Student: The starting design is a nanobody with this sequence: EVQLVESGGGVVQPGRSLRLSCAASGFTSRMPYMHWVRQAPGKGLEWIGNIMANVSIDYNPSLKSLVTISRDDSTNTLYLQMNSLRAEDTAIYYCARQRTFRGPFDYWGKGTLVTVSS

Its target is a bacterial RNA-binding protein: MNTIIINQEPVELFKILKFEGIVGSGGEAKMVISEGLVKVNGEVETQKRKKVVSGDTIEFMDESYNVTLGE

This is the structural model for those sequences.
Amino acid sequence: MNTIIINQEPVELFKILKFEGIVGSGGEAKMVISEGLVKVNGEVETQKRKKVVSGDTIEFMDESYNVTLGE
Amino acid sequence: EVQLVESGGGVVQPGRSLRLSCAASGFTSRMPYMHWVRQAPGKGLEWIGNIMANVSIDYNPSLKSLVTISRDDSTNTLYLQMNSLRAEDTAIYYCARQRTFRGPFDYWGKGTLVTVSS
Repeated sequence: MNTIIINQEPVELFKILKFEGIVGSGGEAKMVISEGLVKVNGEVETQKRKKVVSGDTIEFMDESYNVTLGE
Repeated sequence: EVQLVESGGGVVQPGRSLRLSCAASGFTSRMPYMHWVRQAPGKGLEWIGNIMANVSIDYNPSLKSLVTISRDDSTNTLYLQMNSLRAEDTAIYYCARQRTFRGPFDYWGKGTLVTVSS
């Protein structure tokens, strides 16, 4: 289980994948989301700009990431 | 359990082509960055290239004209096609998994030996 710390909420899903270095670019992030490879809170998410908040869980490649708002 | 098993190595004549396979188990190979890396006798590791989903394929510029990486999702198998083989292509060829772009190569296969010789 990994933790993603965001500085404000909401944050768009594709930006999280890019900025956390899960994928190599925003384009890659958008494509893996649109192909159904990402889950948010246990459900496949295809909306590239899905708004993510503290408490959400993101899953990609059998890795889970808990999203937490920082100080 | 994650396993990567390379196959298809052996002795081949110069100028021939060879296709290597990397059978993945314990995970879906479509989703991570999957890499081919080789190590010639007495040399360091040389990155060949990688593939991620239907999103990207990248190659070492010095090898790009000689190799093609592909994947068969139905068999969860990664391939490396090598053409116009030369003696300097003699090496142990590995496949490796990288879960995230900035993360480490967390699993490696045992490797398959390719010997290019007359």

How does the nanobody sit on it?

Tutor: All three binding loops take part. Numbering each chain sequentially, the binder's CDR1 reaches target G24, E28, E35 and M61. CDR2 lies against helical target residues E28, M31 and V32. CDR3 follows the target loop from G21 to G24 and forms a salt bridge with target E63. All structures and binding outcomes here are computed, not measured. Each mutant is compared with the parent sequence, the best design so far.

Student: Binder Y33 hydrogen-bonds to target E28 and the G24 backbone. Binder F101 pairs backbones with target G21 and I22 and covers V23 and G24. What is the predicted verdict on Y33L with F101S: tighter, looser or the same?

Tutor: Far looser, with no reliable pose. Leucine cannot make tyrosine's hydrogen bonds, and serine offers little of phenylalanine's surface. Either loss could be responsible.

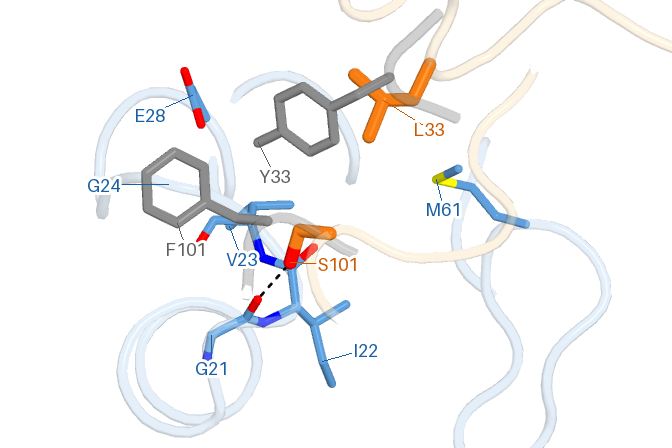
Binder Y33L and F101S near target G21 to G24 and E28, with old side chains gray, new ones orange and target residues blue. Throughout, dashed lines are the polar contacts of just the one model drawn; some don't hold up in repeat predictions, and the text doesn't count them.

Student: Binder R99 makes the salt bridge to target E63, and binder T100 rests against target I22. Can the R99G, T100R mutant be expected to out-bind the parent sequence?

Tutor: No, it falls far short, and its placement is uncertain. Glycine removes the charge pairing, while arginine may be too long and polar beside target I22.

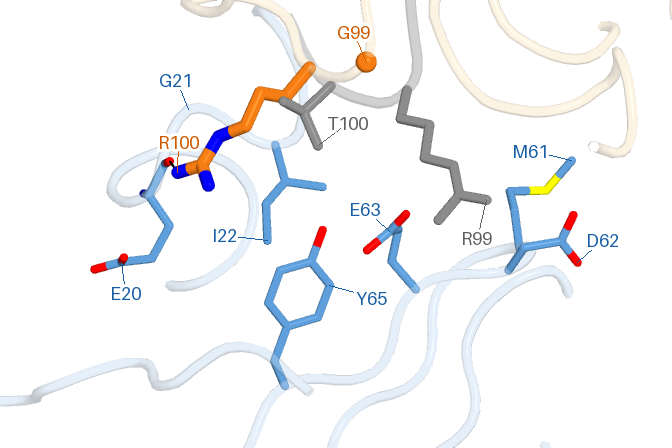
Binder R99G and T100R near target I22, M61 and E63.

Student: Binder R30 pairs with target E35, as binder R99 does with target E63. Is R30I with R99K predicted to bind more strongly?

Tutor: No, it appears comparable, so neither mutation is kept. Lysine preserves the E63 bridge, while isoleucine trades the E35 bridge for contact with target L37 and M61. Binder Y33 also gains target V23, and binder V55 loses target E28. These exchanges may cancel out.

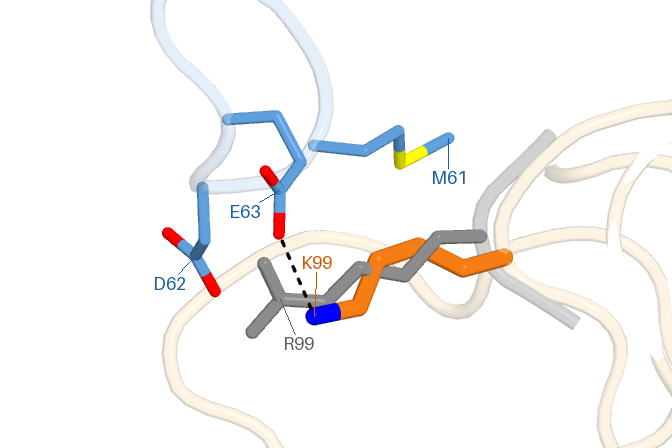
Binder R99K beside target M61, D62 and E63.

Student: What is the verdict on R99E alone, at that same bridge to target E63?

Tutor: Much looser in the prediction, without a dependable pose. The mutation puts a negative charge near target D62 and E63, probably turning attraction into repulsion.

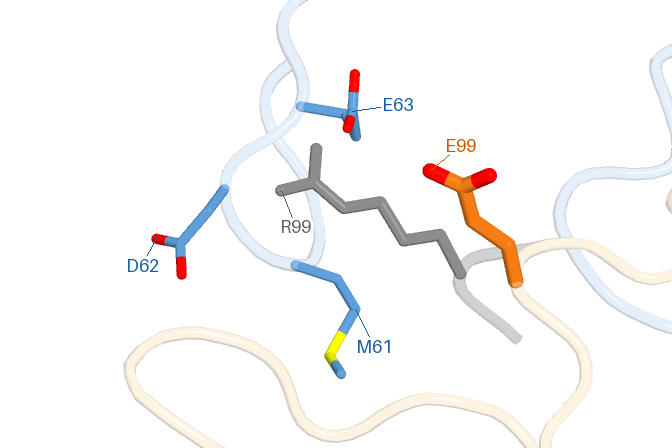
Binder R99E beside target M61, D62 and E63.

Student: Binder V55 touches target E28 and M31, and binder T100 touches target I22. Can V55H with T100V out-bind the parent sequence?

Tutor: No, it is predicted to fall far short, and no clear arrangement emerges. Histidine's polar ring may suit the target methionine poorly, or threonine's hydroxyl may matter, since valine is similar in shape but lacks it.

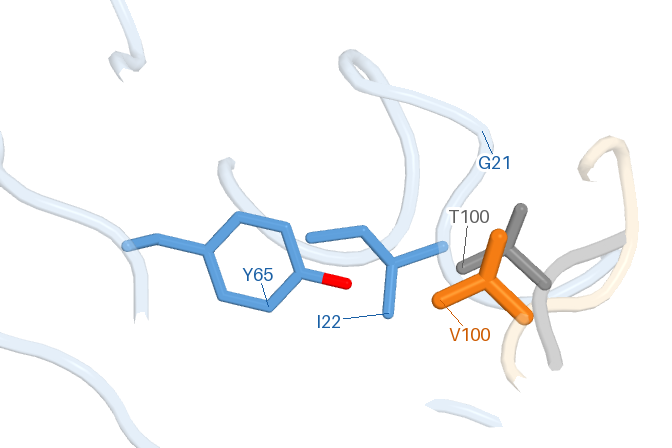
Binder T100V near target G21, I22 and Y65.

Student: Is T100W alone, changing that contact with target I22, predicted to bind more strongly?

Tutor: No, it appears to bind more weakly. Its new contacts are uncertain, but tryptophan is plausibly too bulky for the space threonine occupies.

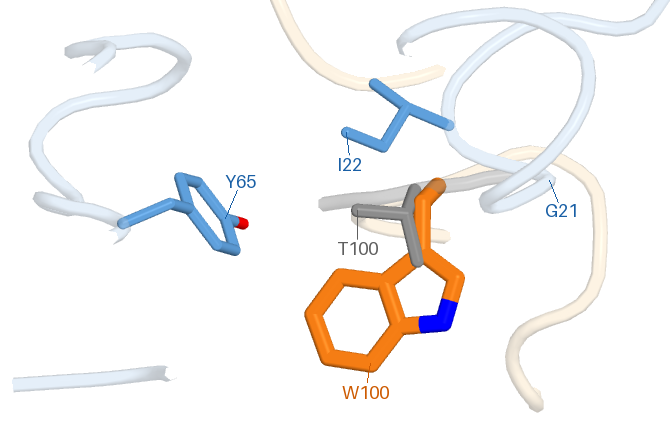
Binder T100W near target G21, I22 and Y65.

Student: Binder Y33 and F101 hold target E28 and the G21 to G24 loop. Is Y33H with F101L tighter, looser or the same?

Tutor: Far looser, as modelled, with no trustworthy placement. Histidine can hydrogen-bond but has a shorter reach, and leucine is hydrophobic but not flat. Related chemistry seems insufficient for at least one of these positions.

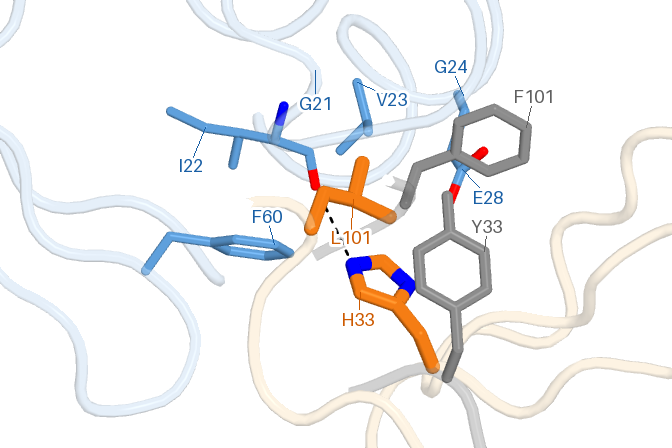
Binder Y33H and F101L near target V23, G24 and E28.

Student: Binder M31 leans on target M61, while binder R102 touches target G21 and pairs with its backbone. Can M31E with R102N out-bind the parent sequence?

Tutor: No, it falls short in the prediction, and its pose is unresolved. Glutamate may be unwelcome near hydrophobic target L37 and M61, though this mutant cannot separate the two mutations.

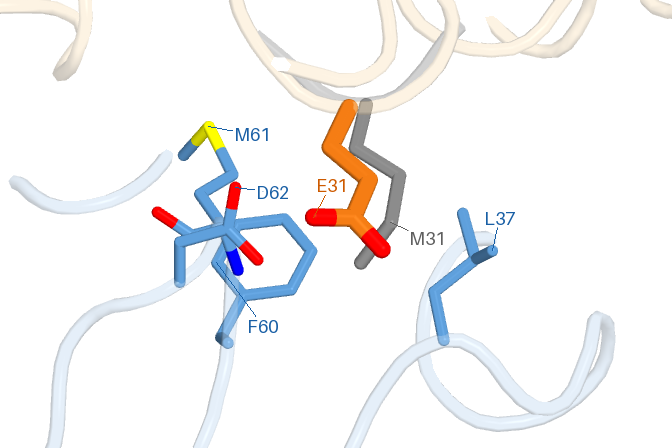
Binder M31E near target L37, F60 and M61.

Student: Binder Y33 bonds to target G24 and E28, and binder R99 to target E63. Is Y33E with R99N predicted to bind more strongly?

Tutor: No, it appears far weaker and has no convincing pose. Adding a negative charge and removing a positive one probably both work against this acidic surface.

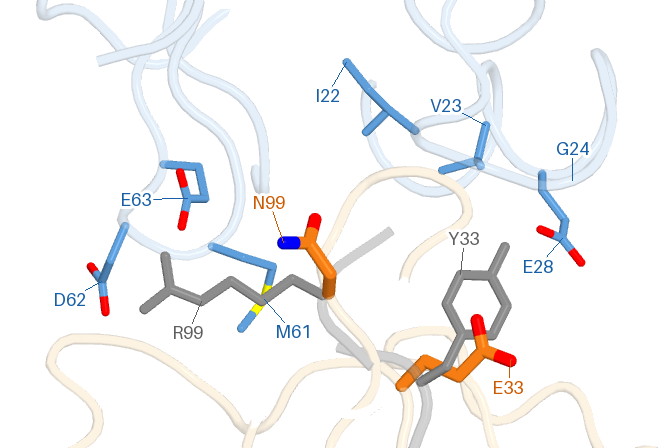
Binder Y33E and R99N, laid onto the parent's pose, near target G24, E28 and E63.

Student: Binder P32 touches target M61, and binder V55 meets target E28 and M31. What is the verdict on P32I with V55L?

Tutor: Tighter, by prediction, so this becomes the parent sequence. Binder I32 keeps target M61, and binder L55 keeps only target M31. Elsewhere, binder M31 gains target M31 and V32, binder Y33 settles against target E28, and binder M52 loses target V32. The larger hydrophobic side chains may seat the loops better, but neither mutation can take sole credit.

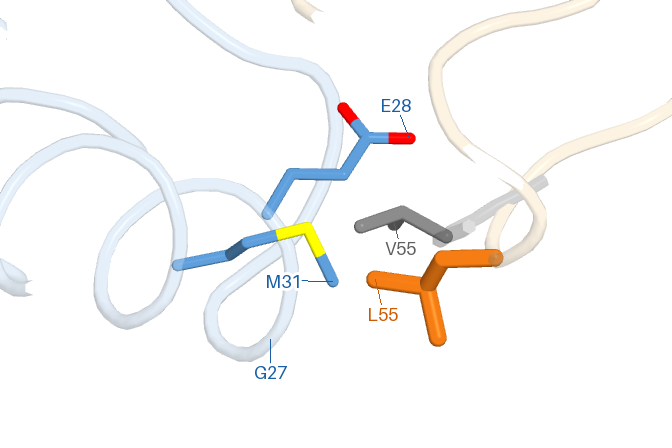
Binder V55L near target G27, E28 and M31, with the old binder laid onto the new pose.

Student: Binder S56 hydrogen-bonds to target E28. Can S56A out-bind the new parent sequence?

Tutor: No, it is computed to fall short. Alanine still touches E28 but has no hydroxyl to offer the carboxylate, which suggests that the hydrogen bond itself is useful.

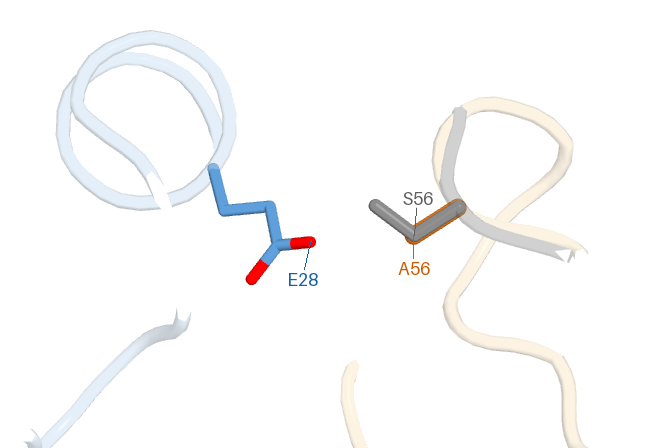
Binder S56A beside target E28.

Student: Binder I32 lies against target M61. Is I32Y predicted to bind more strongly?

Tutor: Yes, it appears to, and the mutation joins the parent sequence. Tyrosine has the same partner, so the contacts alone do not explain the gain. Its broad aromatic face may suit methionine's polarizable sulfur.

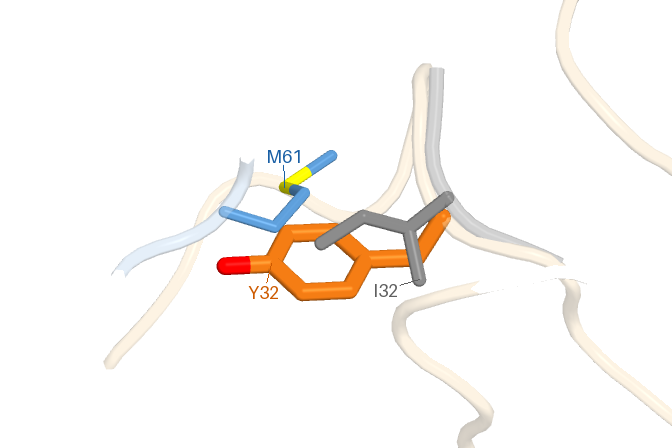
Binder I32Y beside target M61.

Student: Binder Y33 still holds target G24 and E28, and binder F101 lines the target's G21 to G24 loop. Is Y33R with F101R tighter, looser or the same?

Tutor: Much looser is the prediction, with no credible pose. Even near an acidic residue, flexible positive side chains apparently cannot replace the fit of this aromatic pair.

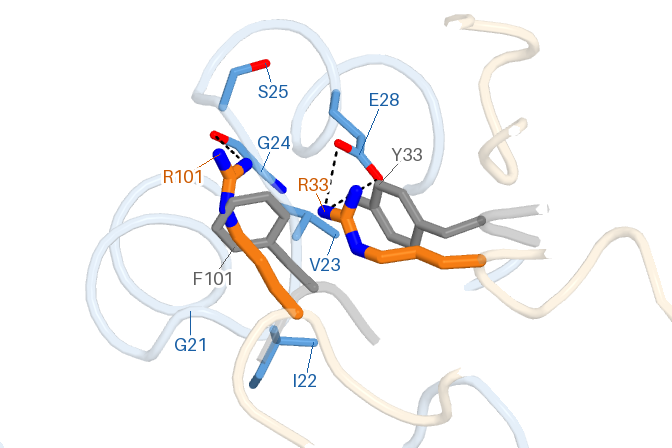
Binder Y33R and F101R near target V23, G24 and E28.

Student: Binder R99 now touches target M61 and bonds to its backbone, besides bridging to E63. Binder R102 still holds target G21. Can R99K with R102N out-bind the parent sequence?

Tutor: Yes, it is predicted to, and both mutations are carried forward. Lysine keeps the M61 contacts but loses the salt bridge. Asparagine keeps the G21 contacts and adds hydrogen bonds to the backbone of target E20 and G21. Its short amide may suit that loop, although neither mutation appears alone.

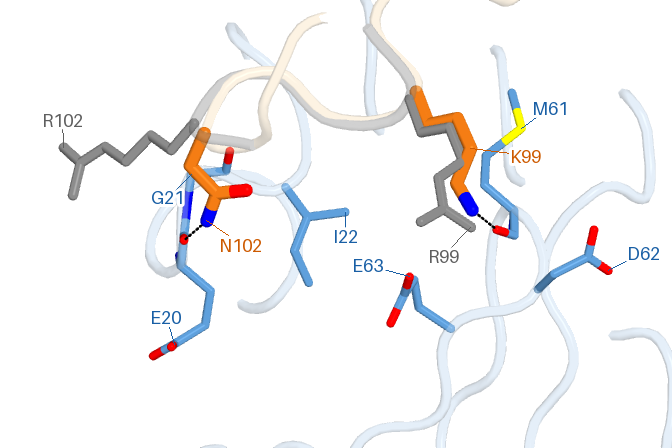
Binder R99K and R102N near target E20, G21, M61 and E63.

Student: Binder M31 now nestles among target M31, V32, E35 and L37, and binder L55 touches target M31. Is M31F with L55V predicted to bind more strongly?

Tutor: No, it appears much weaker and cannot be placed reliably. A rigid ring may not fit where methionine bends, and valine shortens the reach toward the target helix.

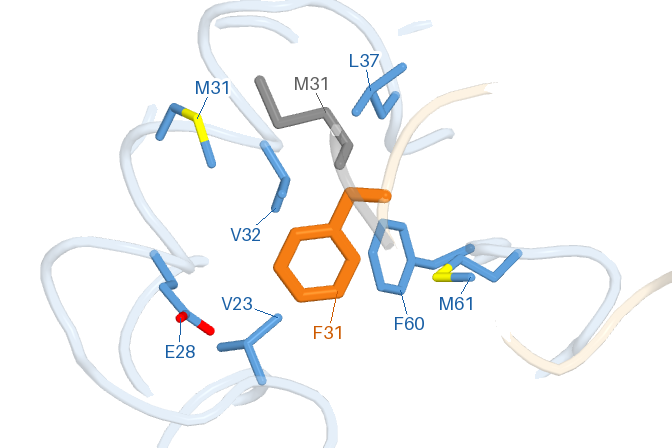
Binder M31F among target M31, V32, L37 and M61.

Student: Binder S56 bonds to target E28, and binder N102 to the backbone of target E20 and G21. What is the verdict on S56Y with N102H?

Tutor: Far looser, as computed, with the pose in doubt. Both mutations replace small polar groups with rings, which probably cannot reproduce the same hydrogen-bond geometry.

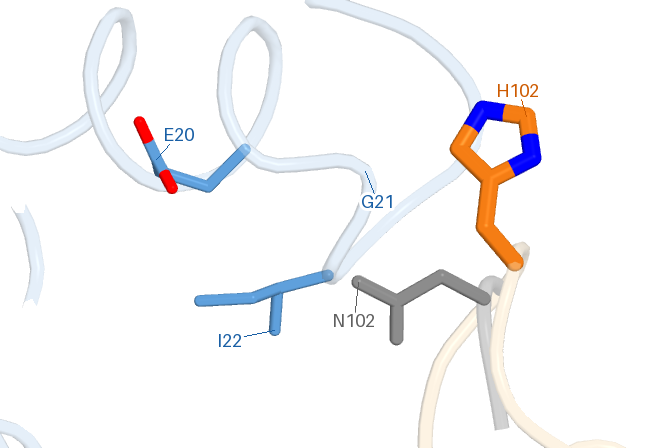
Binder N102H beside target E20, G21 and I22.

Student: Binder Y32 and K99 both touch target M61, with the lysine bonding to its backbone. Can Y32F with K99A out-bind the parent sequence?

Tutor: No, it is expected to fall far short, and no firm pose emerges. Alanine lacks lysine's reach and charge, while phenylalanine lacks tyrosine's hydroxyl. Either could undermine the fit around M61.

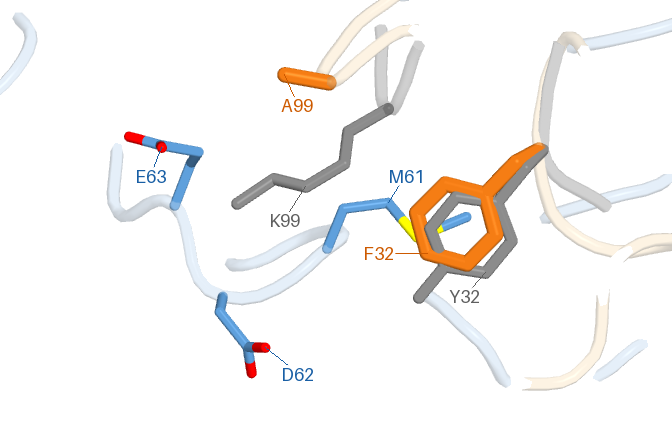
Binder Y32F and K99A, laid onto the parent's pose, near target M61, D62 and E63.

Student: Is Y32L alone, at that contact with target M61, predicted to bind more strongly?

Tutor: No, it appears far weaker, with no dependable placement. Together with tyrosine's advantage over isoleucine, this suggests that the position needs more than hydrophobicity, perhaps the ring, its hydroxyl or both.

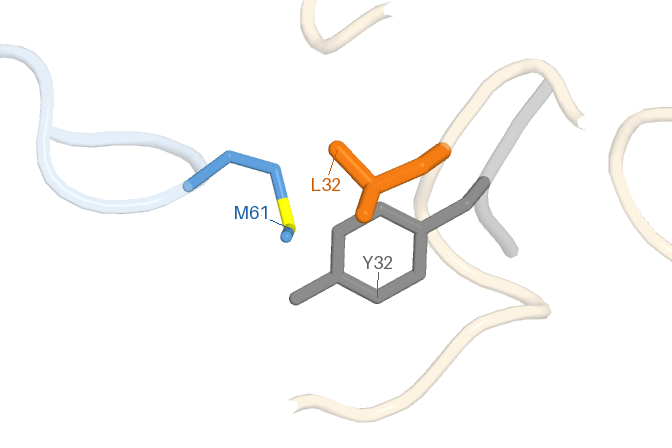
Binder Y32L beside target M61.

Student: Binder A53 and L55 both rest against target M31. Is A53L with L55V tighter, looser or the same?

Tutor: Far looser in the prediction. Both new residues still touch target M31, but binder M31 loses target M31 and E35, and binder K99 loses its bond to the target M61 backbone. Redistributing bulk in CDR2 may shift the other loops.

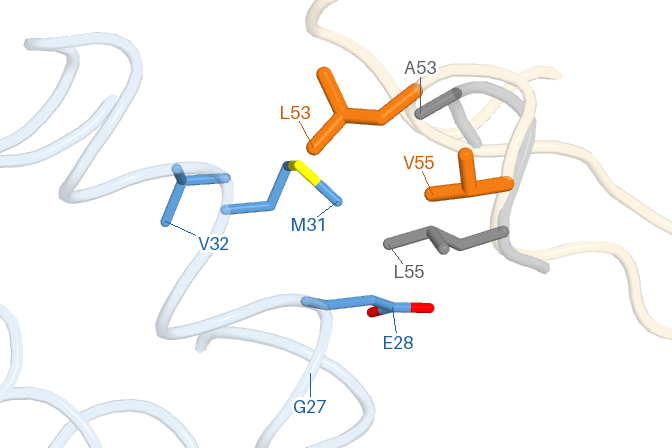
Binder A53L and L55V near target G27, E28, M31 and V32.

Student: Which design ranks highest overall?

Tutor: The one carrying P32Y, V55L, R99K and R102N relative to the start. It is predicted to bind far better than the starting design, with a confidently modelled interface: EVQLVESGGGVVQPGRSLRLSCAASGFTSRMYYMHWVRQAPGKGLEWIGNIMANLSIDYNPSLKSLVTISRDDSTNTLYLQMNSLRAEDTAIYYCARQKTFNGPFDYWGKGTLVTVSS

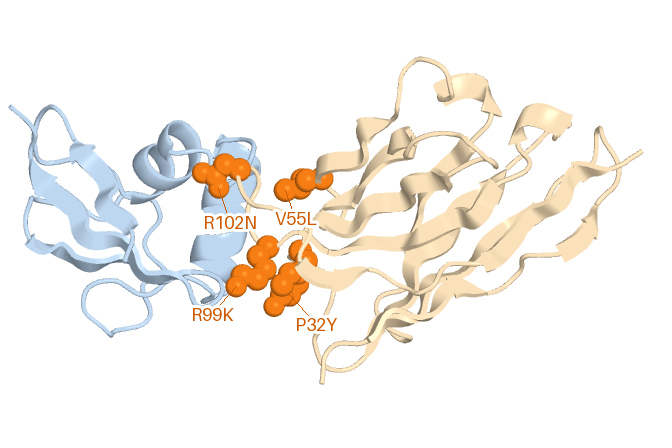
The whole final complex, with the target pale blue, the binder pale orange and side chains that differ from the start as orange spheres.

Student: What does this target want from a binder?

Tutor: The predictions favor well-fitted side chains around the target's methionines: binder Y32 against target M61, and flexible binder M31, small A53 and hydrophobic L55 against target M31. They favor keeping binder Y33 and F101 beside the target's G21 to G24 loop, though neither is ever changed alone, and a compact T100 against target I22.

For polar contacts, they favor hydroxyls at binder 33 and 56 for target E28, a long positive side chain at binder 99 near target M61 and E63, and, alongside K99, asparagine at binder 102 for the backbone of target E20 and G21. They argue against negative charge near the acidic target residues, aliphatic replacements for binder Y32 and tryptophan at binder 100. Less certainly, since those mutations come in pairs, they also disfavor extra bulk at binder 31, 53 and 56.